# A small helical binder on Lactococcus adenylate kinase

The surface this binder covers lies mostly toward the C-terminal end of adenylate kinase from Lactococcus, where strands and helices present aromatic, aliphatic and charged side chains. The binder has 73 residues and three helices, and its second helix makes most of the starting contacts. Every structure and outcome here is computed, with no affinity measured.

The target sequence: MKIVIIGDSGSGKSTLARKISEKNGIPVFHQDTVWLKTLSKEAVRESTQSFLFQNKGSWIIDGNYRDSIELKLPQADFVLWLQISPLKALYRVIIRSIKRRMGKRKPDIPEDFTEKFDKEWLEFLNYVWHSPKRNKISLGEKIDEFDKWNQTYVIRNKKDKDNAIKIIHTAYYFDKNKKRMSA

The starting binder: SEEAEEELDRLIAKELIEGAEAAMKIPDPEERRREVQSFIVLMSYHSGKSPRLKEAFADPLKKAKEFQKKVAA

Co-folded model of the target and the binder:
Amino acid sequence: MKIVIIGDSGSGKSTLARKISEKNGIPVFHQDTVWLKTLSKEAVRESTQSFLFQNKGSWIIDGNYRDSIELKLPQADFVLWLQISPLKALYRVIIRSIKRRMGKRKPDIPEDFTEKFDKEWLEFLNYVWHSPKRNKISLGEKIDEFDKWNQTYVIRNKKDKDNAIKIIHTAYYFDKNKKRMSA
Amino acid sequence: SEEAEEELDRLIAKELIEGAEAAMKIPDPEERRREVQSFIVLMSYHSGKSPRLKEAFADPLKKAKEFQKKVAA
């Protein structure tokens, strides 16, 4: 069983991916972890290839990264697409920033970190505000290119999220029962 | 056994076909969209795993996809 999880920054992709992984015992790879460490599309691609080589049976890949999408999307049995509202995505980013400023400063965080409410930070907020539209168009084009709409489940709220978890668990349960019957 | 796999496939086909038909009759548009899509992705998955299920789901999957296309917003 091969699962691709896509969606906007702050949509809860990594949380959903971990929950499905833990519930079913399926290995998970979070592409954002490599991106945040390296800021390299090639490093994300290479790490994704390595994960796929080590996990040829069942896997979960969490991330949008277009440069590596052909490594995962053609193989996907399920595409879980989190579509959170632009206002909710922006609200989450703002709340995290405020929490970091108001009392979550740790000894390992540079003191000048809280003083970077400059033009670049405002440009970042503007990017986050418009990101849902750009990602929706780009990801929809890839799903269409690989003919994966029949594997795609759109998640807009908690009910959709809970139902996606149920879909995966039910399908994985039948897979295990078939293997048991074949042995 | 092969007989046990065939029995499980019949159960999967029954549950998913009946579930898809029931989902198309849900009054609430948001719940209907969610439930019909659930059966589309499940029937698509099992069609890739079994030739029997691929054959059994050909018409039900086509019907469910056409249904979603008509009510898509």
């Amino acid at each position: 069983m091969k699962i691709v999880i896509i969606g906007d920054s702050g949509s809860g992709k990594s949380t959903l991916a971990r929950k499905i992984s833990e519930k079913n015992g399926i290995p998970v790879f979070h592409q954002d972890t490599v991106w945040l460490k390296t800021l390299s599309k090639e490093a994300v691609r290479e790490s994704t290839q390595s994960f796929l080589f080590q996990n040829k049976g069942s896997w979960i890949i969490d991330g949008n990264y277009r440069d590596s999408i052909e490594l995962k999307l053609p193989q996907a049995d399920f595409v879980l697409w989190l579509q959170i509202s632009p206002l909710k995505a922006l609200y989450r980013v703002i709340i995290r920033s405020i929490k970091r400023r108001m009392g979550k400063r740790k000894p390992d965080i540079p003191e000048d970190f809280t003083e970077k409410f400059d033009k670049e930070w405002l440009e970042f907020l503007n990017y986050v505000w418009h990101s849902p539209k750009r990602n929706k168009i780009s990801l929809g084009e890839k799903i269409d290119e690989f003919d994966k709409w029949n594997q795609t489940y759109v998640i807009r709220n908690k009910k959709d999220k809970d139902n996606a978890i149920k879909i995966i668990h039910t399908a994985y349960y039948f897979d295990k029962n078939k293997k048991r019957m074949s042995a | 056994s092969e007989e046990a796999e065939e029995e499980l496939d019949r159960l999967i086909a029954k549950e998913l076909i009946e579930g898809a038909e029931a989902a198309m009759k849900i009054p609430d548009p948001e719940e209907r969209r969610r439930e019909v899509q659930s059966f589309i992705v499940l029937m698509s998955y099992h069609s890739g795993k079994s030739p029997r299920l691929k054959e059994a789901f050909a018409d039900p999957l086509k019907k469910a996809k056409e249904f979603q296309k008509k009510v898509a917003a």

Each candidate is made from the baseline, the best design so far, and compared with it.

## Along the second helix

Can a candidate with arginine in place of Gln37 and leucine in place of Ser50 out-bind the baseline? No, it is predicted to fall short. Arg37 keeps glutamine's contact with the target's Tyr153 and its hydrogen bond to the Thr152 backbone, adding another to the Trp149 backbone. Leu50, like serine, only grazes the target's Lys178. Packing lost elsewhere, including binder Ile40 against target Asn150, may outweigh the new bond.

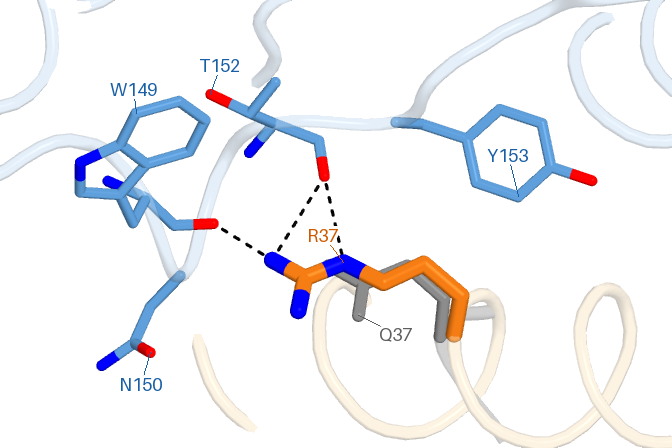
Arginine in place of Gln37 near Trp149, Thr152 and Tyr153, with the old side chain gray, the new one orange and target residues blue. Here and below, any dashes link polar atoms that lie close in one sampled model; the text follows the consensus of the predictions, so the two can differ.

Do glutamine in place of Ser44 and phenylalanine in place of Tyr45 strengthen or weaken the complex? They weaken it, in the prediction. Gln44 reaches the target's Asn150 and Gln151, which serine merely brushes, and hydrogen-bonds to Asn150. Phe45 retains tyrosine's seat among target Met1, Asp77, Phe78, Ala171 and Asp175, but has no hydroxyl to bond with Asp175. That loss is a plausible cause, though either mutation could be responsible.

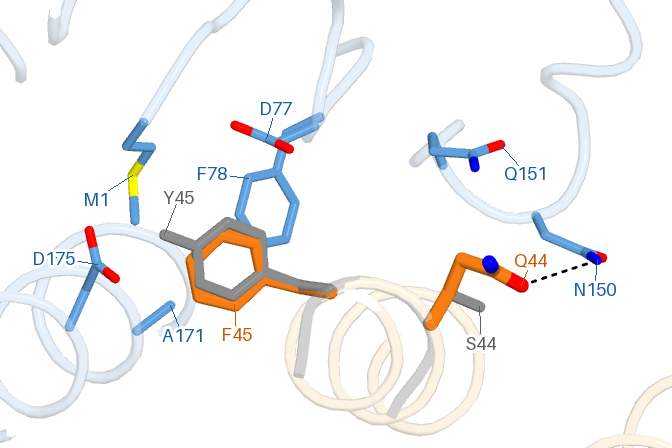
Phenylalanine in place of Tyr45 and glutamine in place of Ser44, with Phe78, Asn150, Gln151 and Asp175 of the target.

With asparagine in place of Glu5 and phenylalanine in place of Ser38, would you expect the binder to hold less or more avidly? About equally, by computation. Asn5 preserves the hydrogen bond to target Ser182. Phe38 extends serine's contact with target Ile167 to Asn163 and Lys166, but binder Ile40 and Tyr45 each lose some packing, perhaps cancelling the gain.

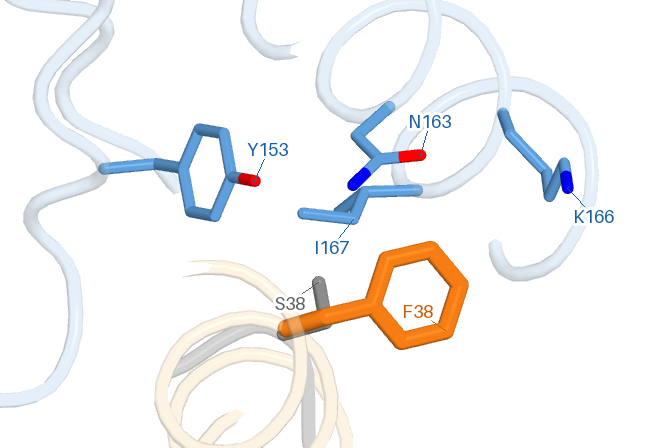
Phenylalanine in place of Ser38, beside the target's Asn163, Lys166 and Ile167.

## The flanking helices and their neighbors

Would lysine in place of Leu11 and glutamate in place of Ala56 make the binder better? Probably, yes: predicted binding improves, and this becomes the baseline. Neither position steadily touches the target, before or after. Elsewhere, hydrogen bonds appear from binder Glu30 to target Asn157 and from binder Ser44 to the target's Asn150 backbone. The effect may be indirect, and cannot be assigned to either mutation.

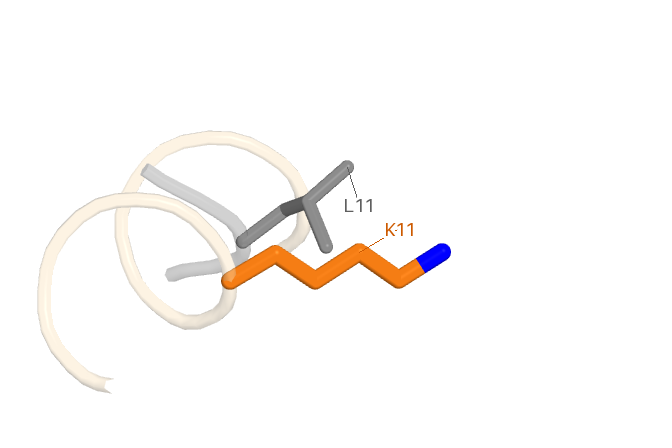
Lysine in place of Leu11, with no target residue close enough to be drawn.

Can lysine in place of Gln37, with tryptophan in place of Tyr45, beat this baseline? No, the model puts it far behind. Lys37 keeps glutamine's contacts. Trp45 has tyrosine's neighbors but loses the hydrogen bond to target Asp175, while binder Ser44 lets go of Asn150 and binder Val41 of Gln151. The larger ring may push this stretch of helix out of place, although the lysine could share the blame.

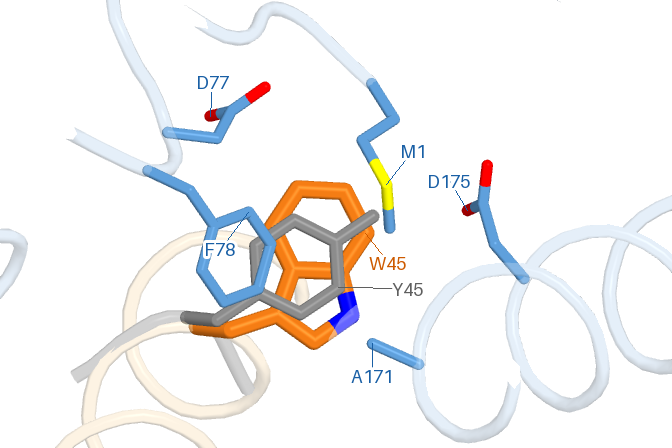
Tryptophan in place of Tyr45, among the target's Met1, Asp77, Phe78, Ala171 and Asp175.

Does leucine in place of Lys65 tighten or loosen the complex? It is predicted to tighten it, and the leucine is carried forward. Both side chains rest against the target's Asn150, so the contacts do not explain the gain.

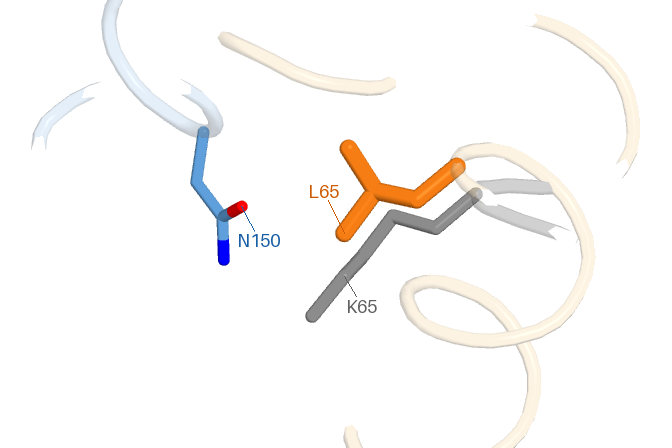
Leucine in place of Lys65, next to the target's Asn150.

What would you say of tyrosine in place of His46 with phenylalanine in place of Pro60: less avid or more? More avid, as modelled, and both join the baseline. His46 has no steady contact by this stage, whereas Tyr46 lies against the target's Phe174, a natural partner for an aromatic ring. Position 60 stays clear of the target, but removing a proline may regularize the third helix, where Leu61 now meets target Asn150. Either could account for the gain, which comes despite the binder's N-terminal end releasing target Met181.

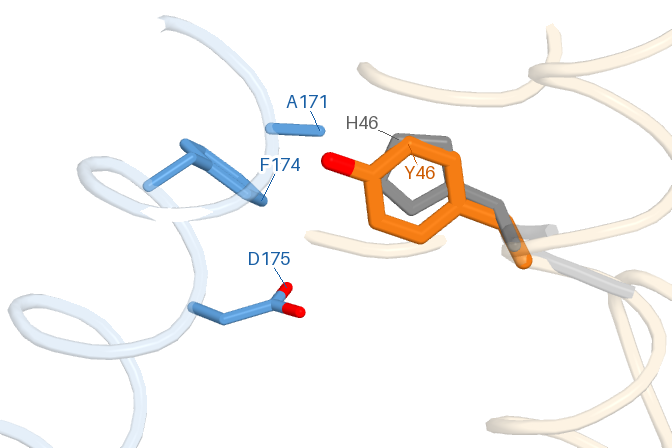
Tyrosine in place of His46, with the target's Ala171, Phe174 and Asp175.

## Around the target's Asn150 and Tyr153

Would tyrosine in place of Leu65 improve the binder? Probably not; predicted binding looks unchanged. Leucine touches just the target's Asn150. Tyrosine hydrogen-bonds to Asp144 and Asp147, leans on Trp149 and makes a backbone hydrogen bond with Asn150, while binder Leu61 loses its packing there. Exposed polar groups already bond well with water, which may be why the additions earn so little.

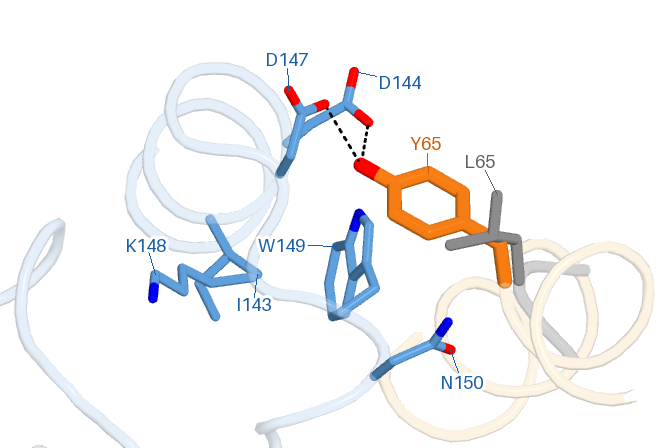
Tyrosine in place of Leu65, near the target's Asp144, Asp147, Trp149 and Asn150.

Can leucine in place of Gln37 and phenylalanine in place of Lys69 outdo the baseline? No, the computed result is far worse. Gln37 by now touches the target's Tyr153 and Val154 and hydrogen-bonds to the Val154 backbone; leucine keeps only Tyr153. Phe69 still meets target Trp149 but forfeits lysine's salt bridge with Asp144. Both mutations trade a polar partner for a greasy one, and their costs cannot be separated here.

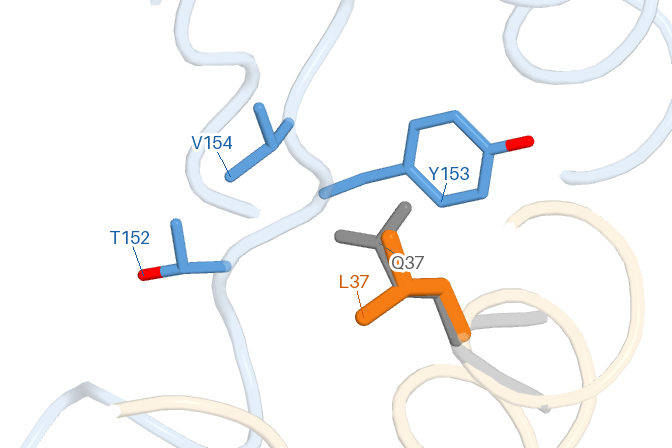
Leucine in place of Gln37, beside the target's Thr152, Tyr153 and Val154.

Do isoleucine in place of Val41 and serine in place of Leu65 strengthen or weaken the complex? Neither, the prediction says. Ile41 adds the target's Ile167 to valine's partners, Phe78, Gln151 and Tyr153. Ser65 exchanges packing against target Asn150 for a backbone hydrogen bond with it and contact with Trp149. Both may be tolerated, or their effects may offset.

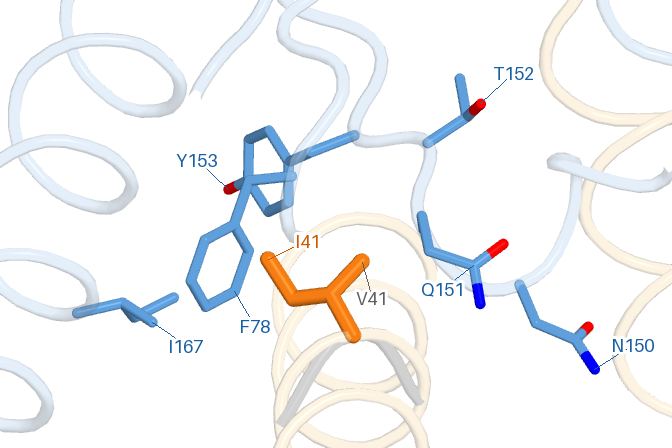
Isoleucine in place of Val41, among the target's Phe78, Gln151, Tyr153 and Ile167.

Would you expect phenylalanine in place of Leu61 to bind less or more avidly? Less avidly, according to the model. The backbone hydrogen bond with target Asn150 survives, but leucine's packing there does not. Binder Leu8 and Ile12 also leave the target's Phe174, suggesting that the rigid ring shifts how the helices sit.

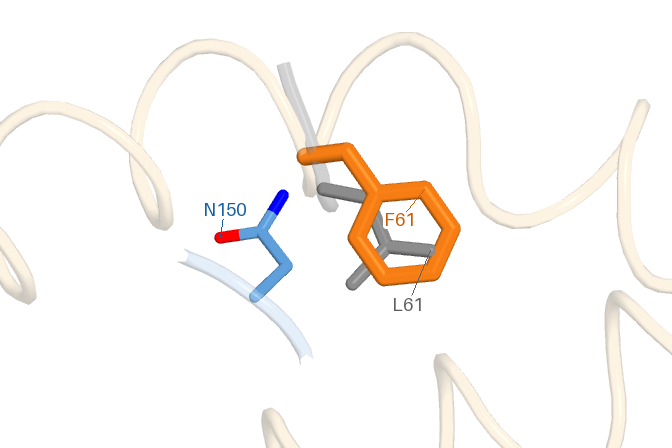
Phenylalanine in place of Leu61, next to the target's Asn150.

Would alanine in place of Gln37 make a better binder? Probably not; it is predicted to be about as good. Alanine still touches the target's Tyr153 but gives up Val154, hydrogen bond included. So that bond appears dispensable, and the earlier setbacks involving position 37 may reflect ill-fitting larger side chains or the accompanying mutations.

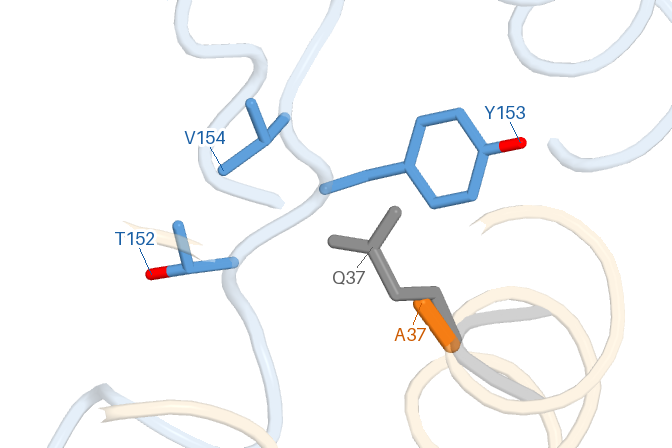
Alanine in place of Gln37, near the target's Thr152, Tyr153 and Val154.

## The acidic residues and the central face

Can histidine in place of Arg34 and tyrosine in place of Ala64 out-bind the baseline? No, they are expected to fall short. His34 stays against the target's Lys159 and Asn163, but arginine's salt bridge with Asp160 becomes a hydrogen bond. Tyr64 lacks even alanine's glancing contact with target Asn150. Histidine is mostly uncharged, so lost attraction is a reasonable, unisolated explanation.

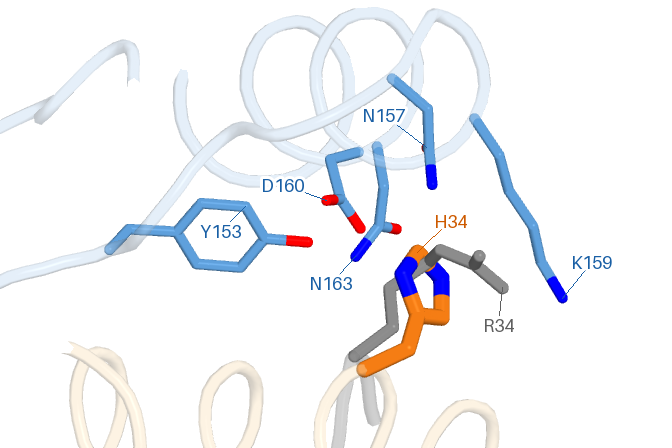
Histidine in place of Arg34, with the target's Lys159, Asp160 and Asn163.

Does lysine in place of Leu65, restoring the original residue, strengthen or weaken the complex? Neither, as computed. Leucine's packing against target Asn150 gives way to a backbone hydrogen bond there, contact with Trp149 and a salt bridge with Asp147. Leucine's earlier advantage may therefore depend on its surroundings, since positions 46 and 60 have changed in between.

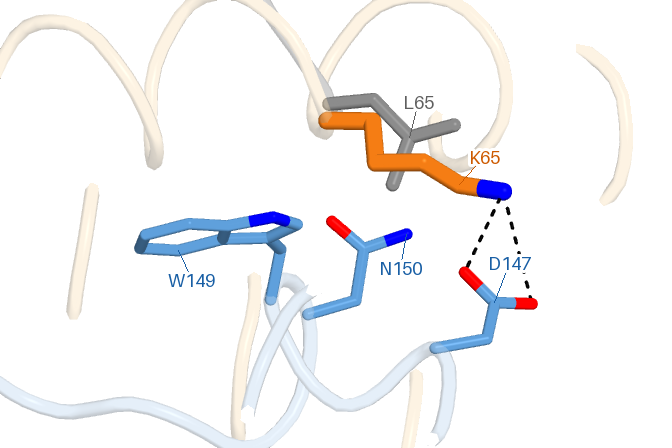
Lysine in place of Leu65, near the target's Asp147, Trp149 and Asn150.

And with tryptophan in place of Asp9 and aspartate in place of Tyr45, is binding less or more avid? Less avid, in the prediction. Trp9 settles against the target's Phe174 and Lys178, where aspartate only skims the lysine. Asp45 keeps just Phe78 from tyrosine's packing, loses its hydrogen bond, and brings negative charge close to target Asp77 and Asp175. Repulsion and lost packing probably outweigh whatever the tryptophan offers.

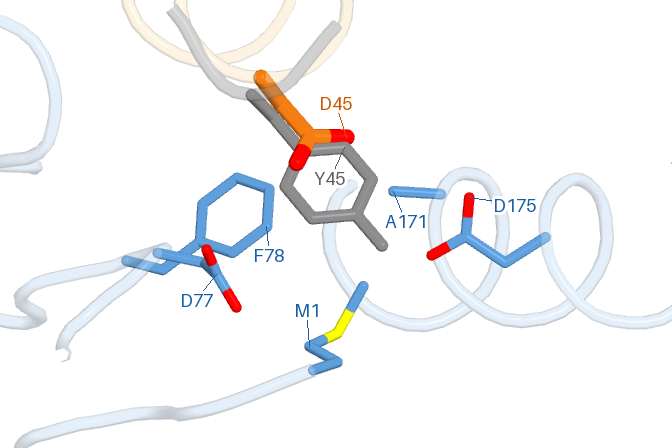
Aspartate in place of Tyr45, with the target's Asp77, Phe78 and Asp175.

Would alanine in place of Ser44 and methionine in place of Leu61 improve the binder? Probably not; modelled binding looks unchanged. Ala44 remains against the target's Asn150 and Gln151 without serine's hydrogen bond to the Asn150 backbone. Met61 keeps leucine's contacts with Asn150, perhaps because a flexible chain fits where a ring does not.

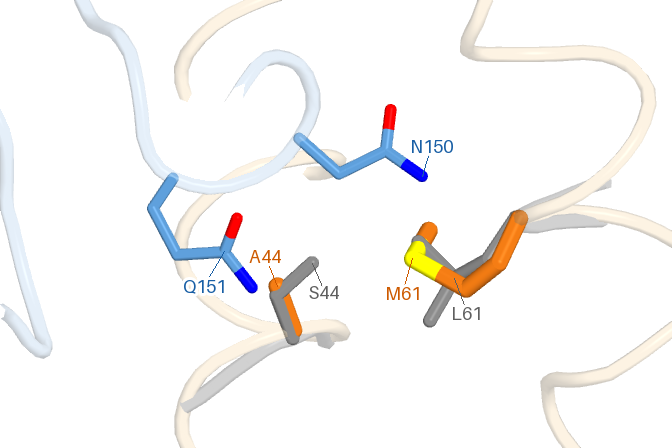
Alanine in place of Ser44 and methionine in place of Leu61, beside the target's Asn150 and Gln151.

## What this surface asks of a binder

The best design carries Lys11, Tyr46, Glu56, Phe60 and Leu65. It is predicted to bind far better than the start, with a confidently modelled interface.

Its sequence: SEEAEEELDRKIAKELIEGAEAAMKIPDPEERRREVQSFIVLMSYYSGKSPRLKEEFADFLKKALEFQKKVAA

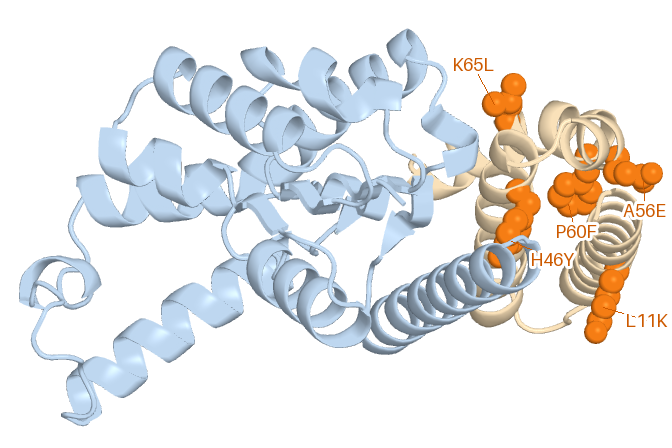
The whole final complex, with the target pale blue, the binder pale orange and side chains that differ from the start as orange spheres.

The predictions favor a second helix that combines packing with well-placed polar groups. Binder Tyr45 lies against target Phe78 and bonds to Asp175, and every candidate replacing it fares worse, though each carries another mutation. They also favor positive charge at binder positions 34 and 69, facing target Asp160 and Asp144, again on evidence from paired mutations.

Binder Tyr46, Leu8 and Ile12 give the target's Phe174 aromatic and aliphatic company. Around target Asn150 and Tyr153, the preference is for a small residue at 44, valine or isoleucine at 41, leucine or methionine at 61, and glutamine or alanine at 37. Position 65 accepts varied chemistry. Lys11, Glu56 and Phe60 are worth keeping despite making no steady contact.

The predictions argue against an acid at 45, an aromatic ring at 61 and, less certainly, arginine, lysine or leucine at 37. Extra contacts alone are a poor guide on this target, especially when they come at the expense of existing ones.